The binder covers a patch of thioredoxin from Eubacteriales where helices lie beside the edge of a β-sheet, mixing hydrophobic side chains with charged ones. It is a nanobody, numbered sequentially along its chain rather than by an antibody scheme, and every mutation is made in it. All structures and changes in binding described here come from computation, and none is measured in the lab.

Target sequence: MKILELTEQNFEQYVMHSEKPVIVDFYAPWCAPCKSMAPVLEELSSEHPDCPIGKVNVDEYPNLAREFQVMSVPTFFLIKNGKPEKRVTGAVKKSELEKWCIQAES

Starting nanobody: QVQLVESGGGLVQPGGSLRLSCAASRSILSFSRVGWYRQAPGKERESVASHWLLSTTYYADSVKGRFTISRDNAKNTVYLQMNSLKPEDTAVYYCTTITIASMEESWGQGTQVTVSS

Predicted complex (target, then binder):
């Protein structure tokens, strides 16, 4: 499963209107911790198809980052039924994000 | 915490217009996203229009060109102007808000819109 590049134009439909819980990764191309997370997110995405993952390039969409008050990258949100449920800043272990997917299904 | 009160619903003929209002109990500038959802009998709730404070406005394909979301910051009120109404627009309309900083979501109790001859 591919991780979707989120934009101002598709964020509403793919994140806010999703019937599945969505992890949103706010990242920047220059961010080394963000790059280290990429293989973790690919693995998580393939293992949990019921928990899609999207990513937002904060350099390209700074207003979207400001809406979510993202002050540093990476920052992750869990959004379920159009409501932000969890957030965490910084590189994290796969198991931390995996817990989000599992708990959202319960 | 936040109260949202919808008004402006009612019975209208096809082709008519209505303006829904959503009065908020605090400044609407404090909300990251405001929106309108609707639910027709026997159907799932669907997003009609939404507005993010710093970014974009969304409209469902079924209402594009006919509905307009707007706000009056001085009155702490969000509006949905509905023109060229069709029987398919018959539903209960709900106002919603999200504040990202506090991860809060609020919903109004809904206002009925009926489009019928």
């Amino acid at each position: 499963m591919k991780i979707l590049e989120l934009t101002e134009q598709n964020f509403e439909q793919y994140v806010m209107h999703s019937e599945k819980p969505v992890i949103v990764d706010f990242y920047a191309p220059w961010c080394a911790p963000c790059k280290s997370m990429a293989p973790v997110l690919e693995e998580l995405s393939s293992e949990h198809p019921d928990c899609p993952i999207g990513k937002v390039n904060v350099d390209e969409y700074p207003n979207l980052a400001r809406e979510f008050q993202v002050m540093s990258v990476p920052t992750f949100f869990l959004i379920k039924n159009g409501k932000p449920e969890k957030r965490v800043t910084g590189a994290v272990k796969k198991s931390e994000l995996e817990k989000w997917c599992i708990q959202a299904e319960s | 915490q936040v109260q949202l009160v919808e008004s402006g619903g009612g019975l209208v003929q096809p082709g008519g217009s209505l303006r829904l209002s959503c009065a908020a109990s605090r400044s609407i500038l404090s909300f990251s996203r405001v929106g309108w959802y609707r639910q027709a009998p026997g159907k799932e709730r669907e997003s009609v229009a939404s507005h993010w404070l710093l970014s974009t406005t969304y409209y469902a394909d079924s209402v594009k060109g006919r509905f307009t979301i707007s706000r009056d910051n001085a009155k702490n009120t969000v509006y949905l102007q509905m023109n060229s109404l069709k029987p398919e627009d018959t539903a209960v309309y709900y106002c919603t808000t999200i504040t990202i900083a506090s991860m809060e979501e609020s919903w109004g109790q809904g206002t009925q819109v009926t489009v019928s001859s």

At the outset, the binder's CDR2 lies along target E8, E12 and E67, while CDR3 rests on the stretch from target K83 to K86.

What does W52V+S55Y, both in CDR2, do to the starting design?

Prediction: It is predicted to bind far worse, and no reliable pose emerges. Binder W52 covers target F11, M16, E67 and F68 and hydrogen bonds to E12, while binder S55 hydrogen bonds to target E67. Valine may be too small for the first role, or tyrosine too bulky for the second.

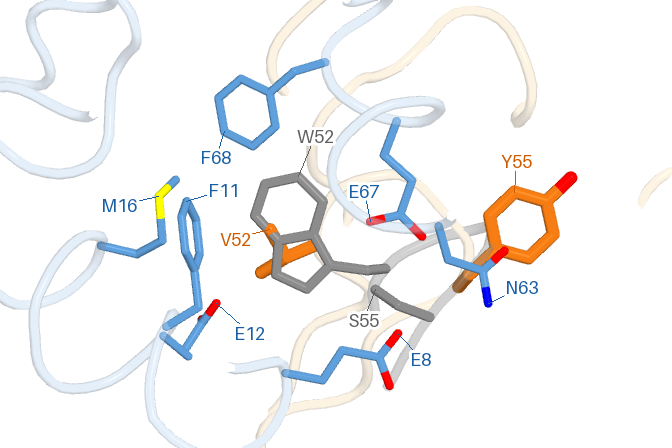
W52V+S55Y near target F11, M16, E67 and F68, with old side chains gray, new ones orange and target residues blue. Only one of the repeated predictions is pictured each time, with dashes for its possible hydrogen bonds; some don't hold up in repeat predictions, and the text doesn't count them.

How does the starting design take S50H+L53H in CDR2?

Prediction: The pair is predicted to destabilize the complex greatly. H53 keeps the backbone hydrogen bond to target E67, but H50 loses serine's bond to target E12. Binder S55 also loses a bond to target E67, suggesting that the rings disturb the loop's fit.

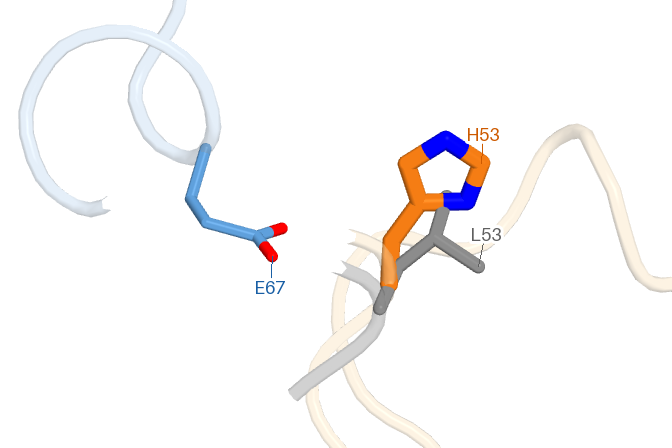
L53H beside target E67.

What follows from S55T in CDR2 plus I98F in CDR3?

Prediction: This variant is predicted to bind much worse. T55 rests against target E8 and N63 without either of serine's hydrogen bonds to E67. F98 adds target K83 to its contact with P84. Threonine keeps a hydroxyl, but its extra methyl may spoil the geometry.

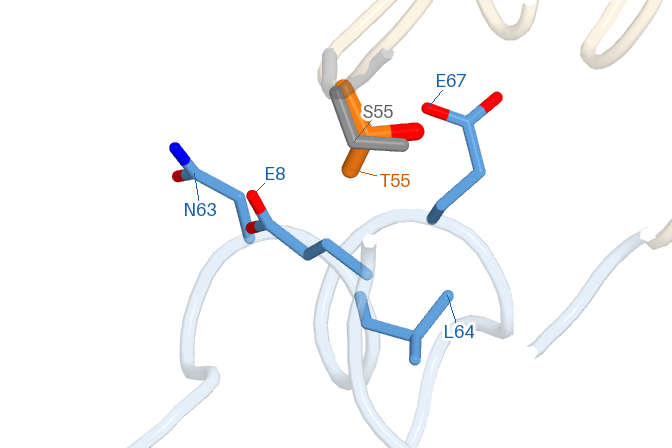
S55T among target E8, N63, L64 and E67.

What happens with W52L in CDR2 plus E105D in CDR3?

Prediction: A large destabilization is predicted, with no dependable placement of the binder. Leucine offers less surface than tryptophan and cannot replace its hydrogen bond to target E12. Aspartate shortens the side chain that lies against target K83. Either could contribute.

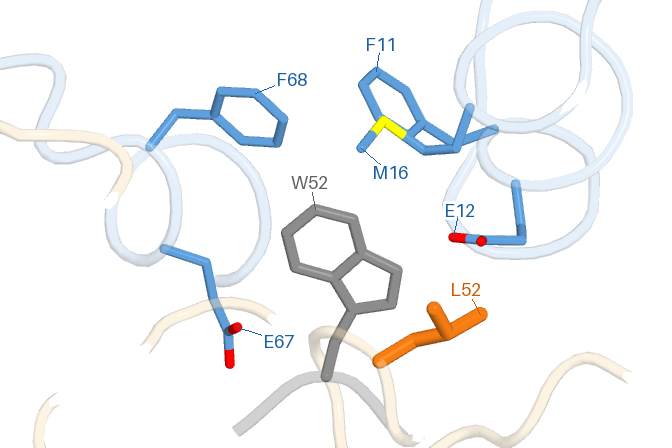
W52L facing target F11, E12, M16, E67 and F68.

How does R33Q in CDR1 plus L54F in CDR2 compare with the start?

Prediction: It is predicted to bind worse. Q33 reduces a salt bridge with target E12 to a hydrogen bond and gives up contact with target M16. F54 keeps leucine's contacts and adds packing against target N63, which apparently does not compensate.

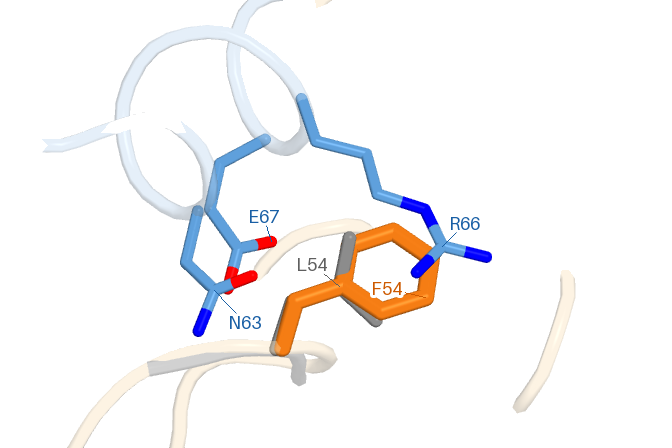
L54F beside target N63, R66 and E67.

What comes of R33F in CDR1 plus W52M in CDR2?

Prediction: The variant is predicted to bind better and becomes the best design so far. The pose shifts: F33 lies on target K83 and P84, M52 sits on target F68 and P84, and binder F31 gains target R66, E67 and Q69. The salt bridge to target E12 goes, as do binder S47's contacts with target H17. Hydrophobic packing around proline may outweigh these losses, though neither mutation can be credited alone.

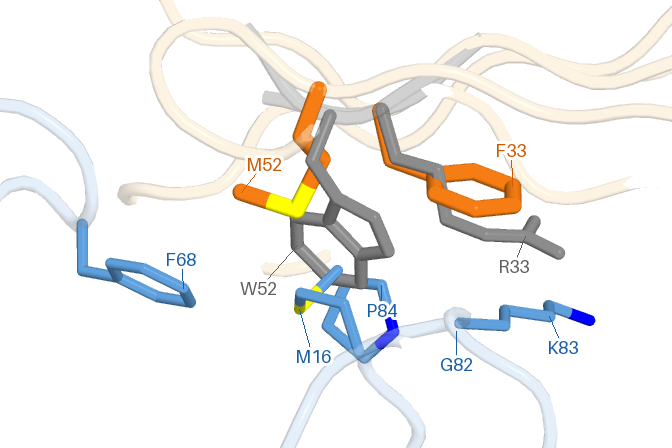
R33F+W52M near target F68, K83 and P84, with the old binder laid onto the new pose.

With R33F+W52M carried forward, what does S50R+Y58R in CDR2 do?

Prediction: It is predicted to destabilize the complex. R50, replacing a serine that hardly reaches the target, hydrogen bonds to the backbone of target N81. R58 leaves tyrosine's place on N81 to bond with the backbone of target M16 and lie against H17. These added bonds do not explain the decline.

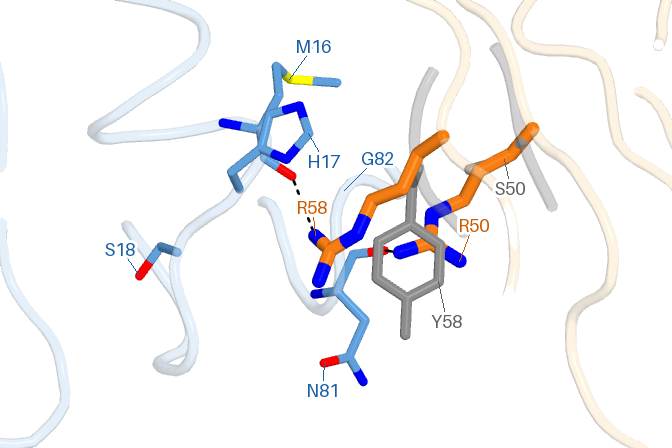
S50R+Y58R near target M16, H17, N81 and G82.

How does F33N in CDR1 plus L53R in CDR2 fare?

Prediction: Much worse binding is predicted, and the pose becomes uncertain. Asparagine removes the ring covering target K83 and P84, while arginine replaces a leucine resting on target E67. A positive charge near glutamate looks attractive, but does not rescue this pair.

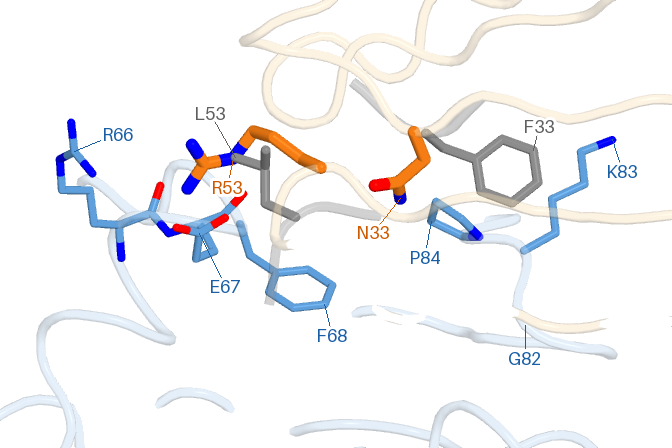
F33N+L53R near target E67, K83 and P84, with the variant laid onto the earlier design's pose.

What is the effect of Y58H in CDR2 plus E105R in CDR3?

Prediction: The complex is predicted to be far less stable, with no convincing binding arrangement. Binder Y58 lies against target N81, and binder E105 forms a salt bridge with target K83. Arginine would turn that attraction into repulsion, a plausible cause, although the histidine may also matter.

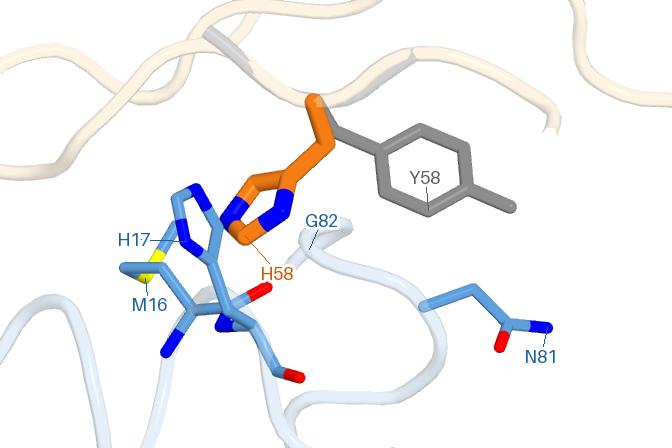
Y58H near target M16, H17, N81 and G82, with the variant laid onto the earlier design's pose.

What about L54Q in CDR2 plus A101D in CDR3?

Prediction: This pair is predicted to bind far worse. Q54 stays on target E67, adding a backbone hydrogen bond, but leaves N63. D101 loses alanine's contact with target Q69, and binder F31 comes off target R66 and E67. Making both residues polar seems to loosen this edge of the interface.

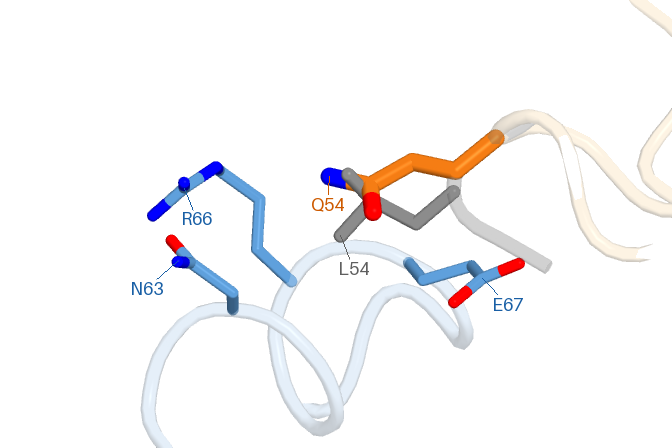
L54Q beside target N63, R66 and E67, with the old binder laid onto the new pose.

Where does F33Y in CDR1 plus L53A in CDR2 leave the design?

Prediction: Predicted binding is about unchanged, and the mutations are not kept. Y33 covers target K83 and P84 as phenylalanine does, while A53 only grazes target E67. Leucine's packing there may count for little in this pose, unless the two effects cancel.

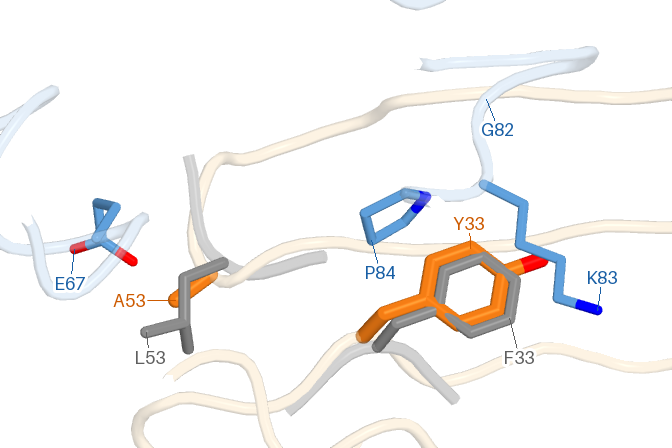
F33Y+L53A near target E67, K83 and P84.

What results from M52W+T56L in CDR2?

Prediction: The pair is predicted to stabilize the complex, giving a new best design so far. The restored W52 keeps methionine's contacts with target F68 and P84 and adds M16 and E67. L56 trades threonine's hydrogen bonds to target E12 and H17 for packing and a backbone bond at E67. Binder Y37 gains target N81 and K83, while binder F31 loses its hold. The larger hydrophobic side chains probably fill the site more fully.

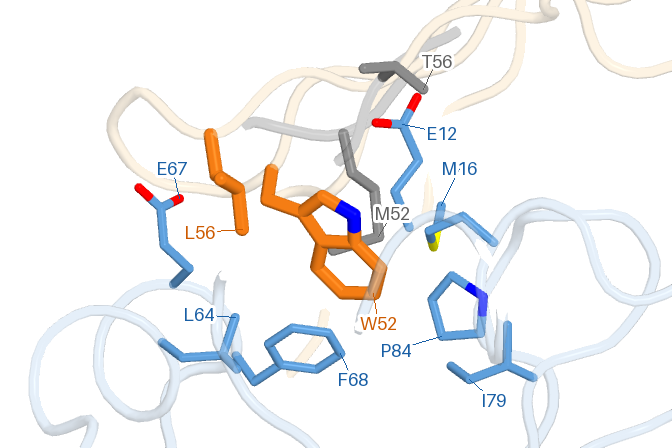
M52W+T56L among target E12, M16, E67, F68 and P84.

On this design, now R33F+T56L relative to the start, what does Y58N in CDR2 plus I100R in CDR3 do?

Prediction: It is predicted to bind far worse, and the binder finds no well-defined position. Y58 covers target F11, E12 and M16, and I100 contacts target F77 and R87. Both mutations strip away hydrophobic surface, and R100 could also repel target R87.

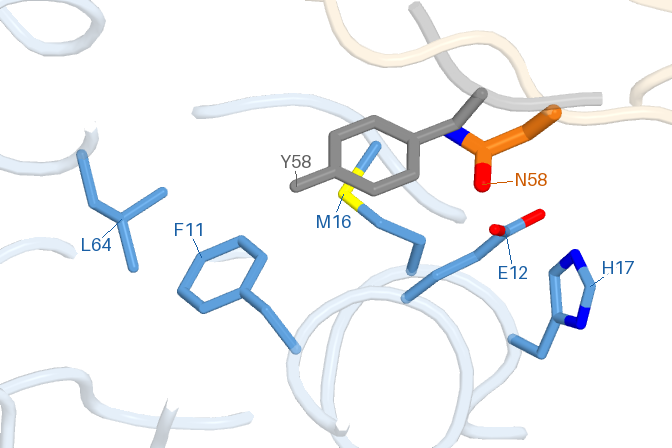
Y58N near target F11, E12, M16 and H17.

How does the design respond to S50N in CDR2 plus I98G in CDR3?

Prediction: Predicted stability falls sharply. N50 reaches further than serine, bonding to the backbone of target G82 and touching K83. Glycine, however, abandons isoleucine's packing on target K83 and P84, and the pose shifts. New hydrogen bonds seem a poor exchange for that cover.

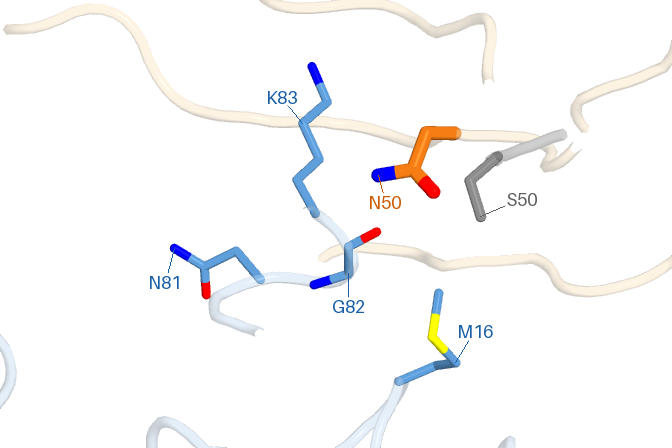
S50N near target M16, N81, G82 and K83.

What does S50L in CDR2 plus E105Y in CDR3 bring?

Prediction: The variant is predicted to bind much worse. L50 gains contact with target K83, but binder F33 loses it. Y105 forfeits the salt bridge to that lysine and only brushes target P84. Removing the charge near target E85 apparently does not make up for this.

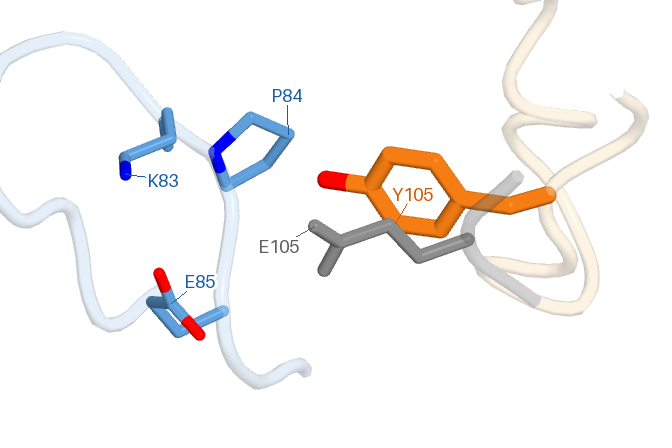
E105Y beside target K83, P84 and E85.

What happens with S50L+Y58L in CDR2?

Prediction: It is predicted to bind better and is kept as the best design so far. L50 settles on target G82, which serine scarcely reaches. L58 keeps target E12 and M16 and exchanges F11 for G82. Binder W52 gains target I79, K83 and a hydrogen bond to the G82 backbone, while binder Y37 lets go. Glycine has no side chain, which may let both leucines pack closely. Since S50L appears in the previous variant too, that decline probably reflects E105Y or the tyrosine still at position 58.

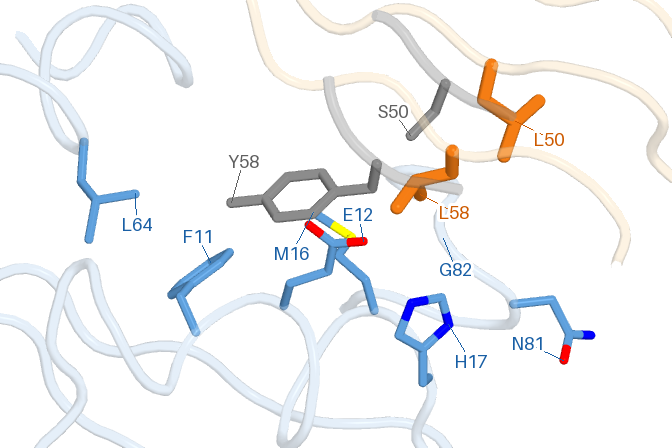
S50L+Y58L near target E12, M16, N81 and G82.

With both leucines carried forward, what does F33Y in CDR1 plus T57S in CDR2 do?

Prediction: It is predicted to destabilize the complex greatly. Y33 still covers target K83 and P84, and position 57 remains at the fringe of target E12. Binder W52 loses target K83 and binder L58 loses target E12, but other contacts appear, so the size of the drop is unexplained. F33Y was tolerated alongside L53A, which points tentatively to T57S or the changed surroundings.

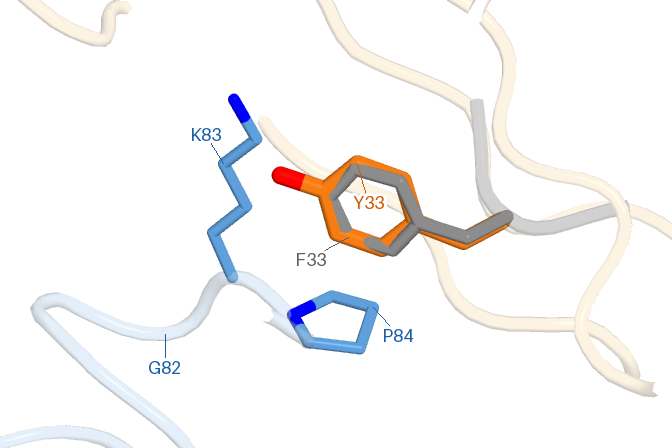
F33Y beside target G82, K83 and P84.

The best design overall is R33F+S50L+T56L+Y58L. It is predicted to bind far better than the start, with a confidently modelled interface.

Final nanobody: QVQLVESGGGLVQPGGSLRLSCAASRSILSFSFVGWYRQAPGKERESVALHWLLSLTLYADSVKGRFTISRDNAKNTVYLQMNSLKPEDTAVYYCTTITIASMEESWGQGTQVTVSS

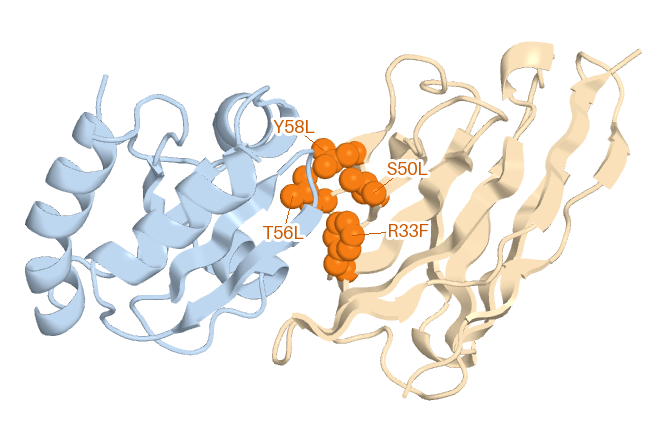
The final complex, with the target pale blue, the binder pale orange and side chains that differ from the start as orange spheres.

For this target, the predictions favor a hydrophobic center with a few polar anchors. Binder W52 spans target M16, F68, I79 and P84, with leucines at 50, 56 and 58 covering target M16, E67 and G82 around it. Phenylalanine at 33 and isoleucine at 98 cover target K83 and P84, and I100 and M103 extend the packing along the strands. The anchors are the hydrogen bonds from the CDR2 backbone and S55 to target E67, and the salt bridge from binder E105 to target K83.

The predictions disfavor valine or leucine at 52, enlarging S55, replacing E105, removing the side chain at 98, and putting strongly polar or charged residues at 33, 58 or 100. Because every variant carries two mutations, these preferences for single positions remain inferences.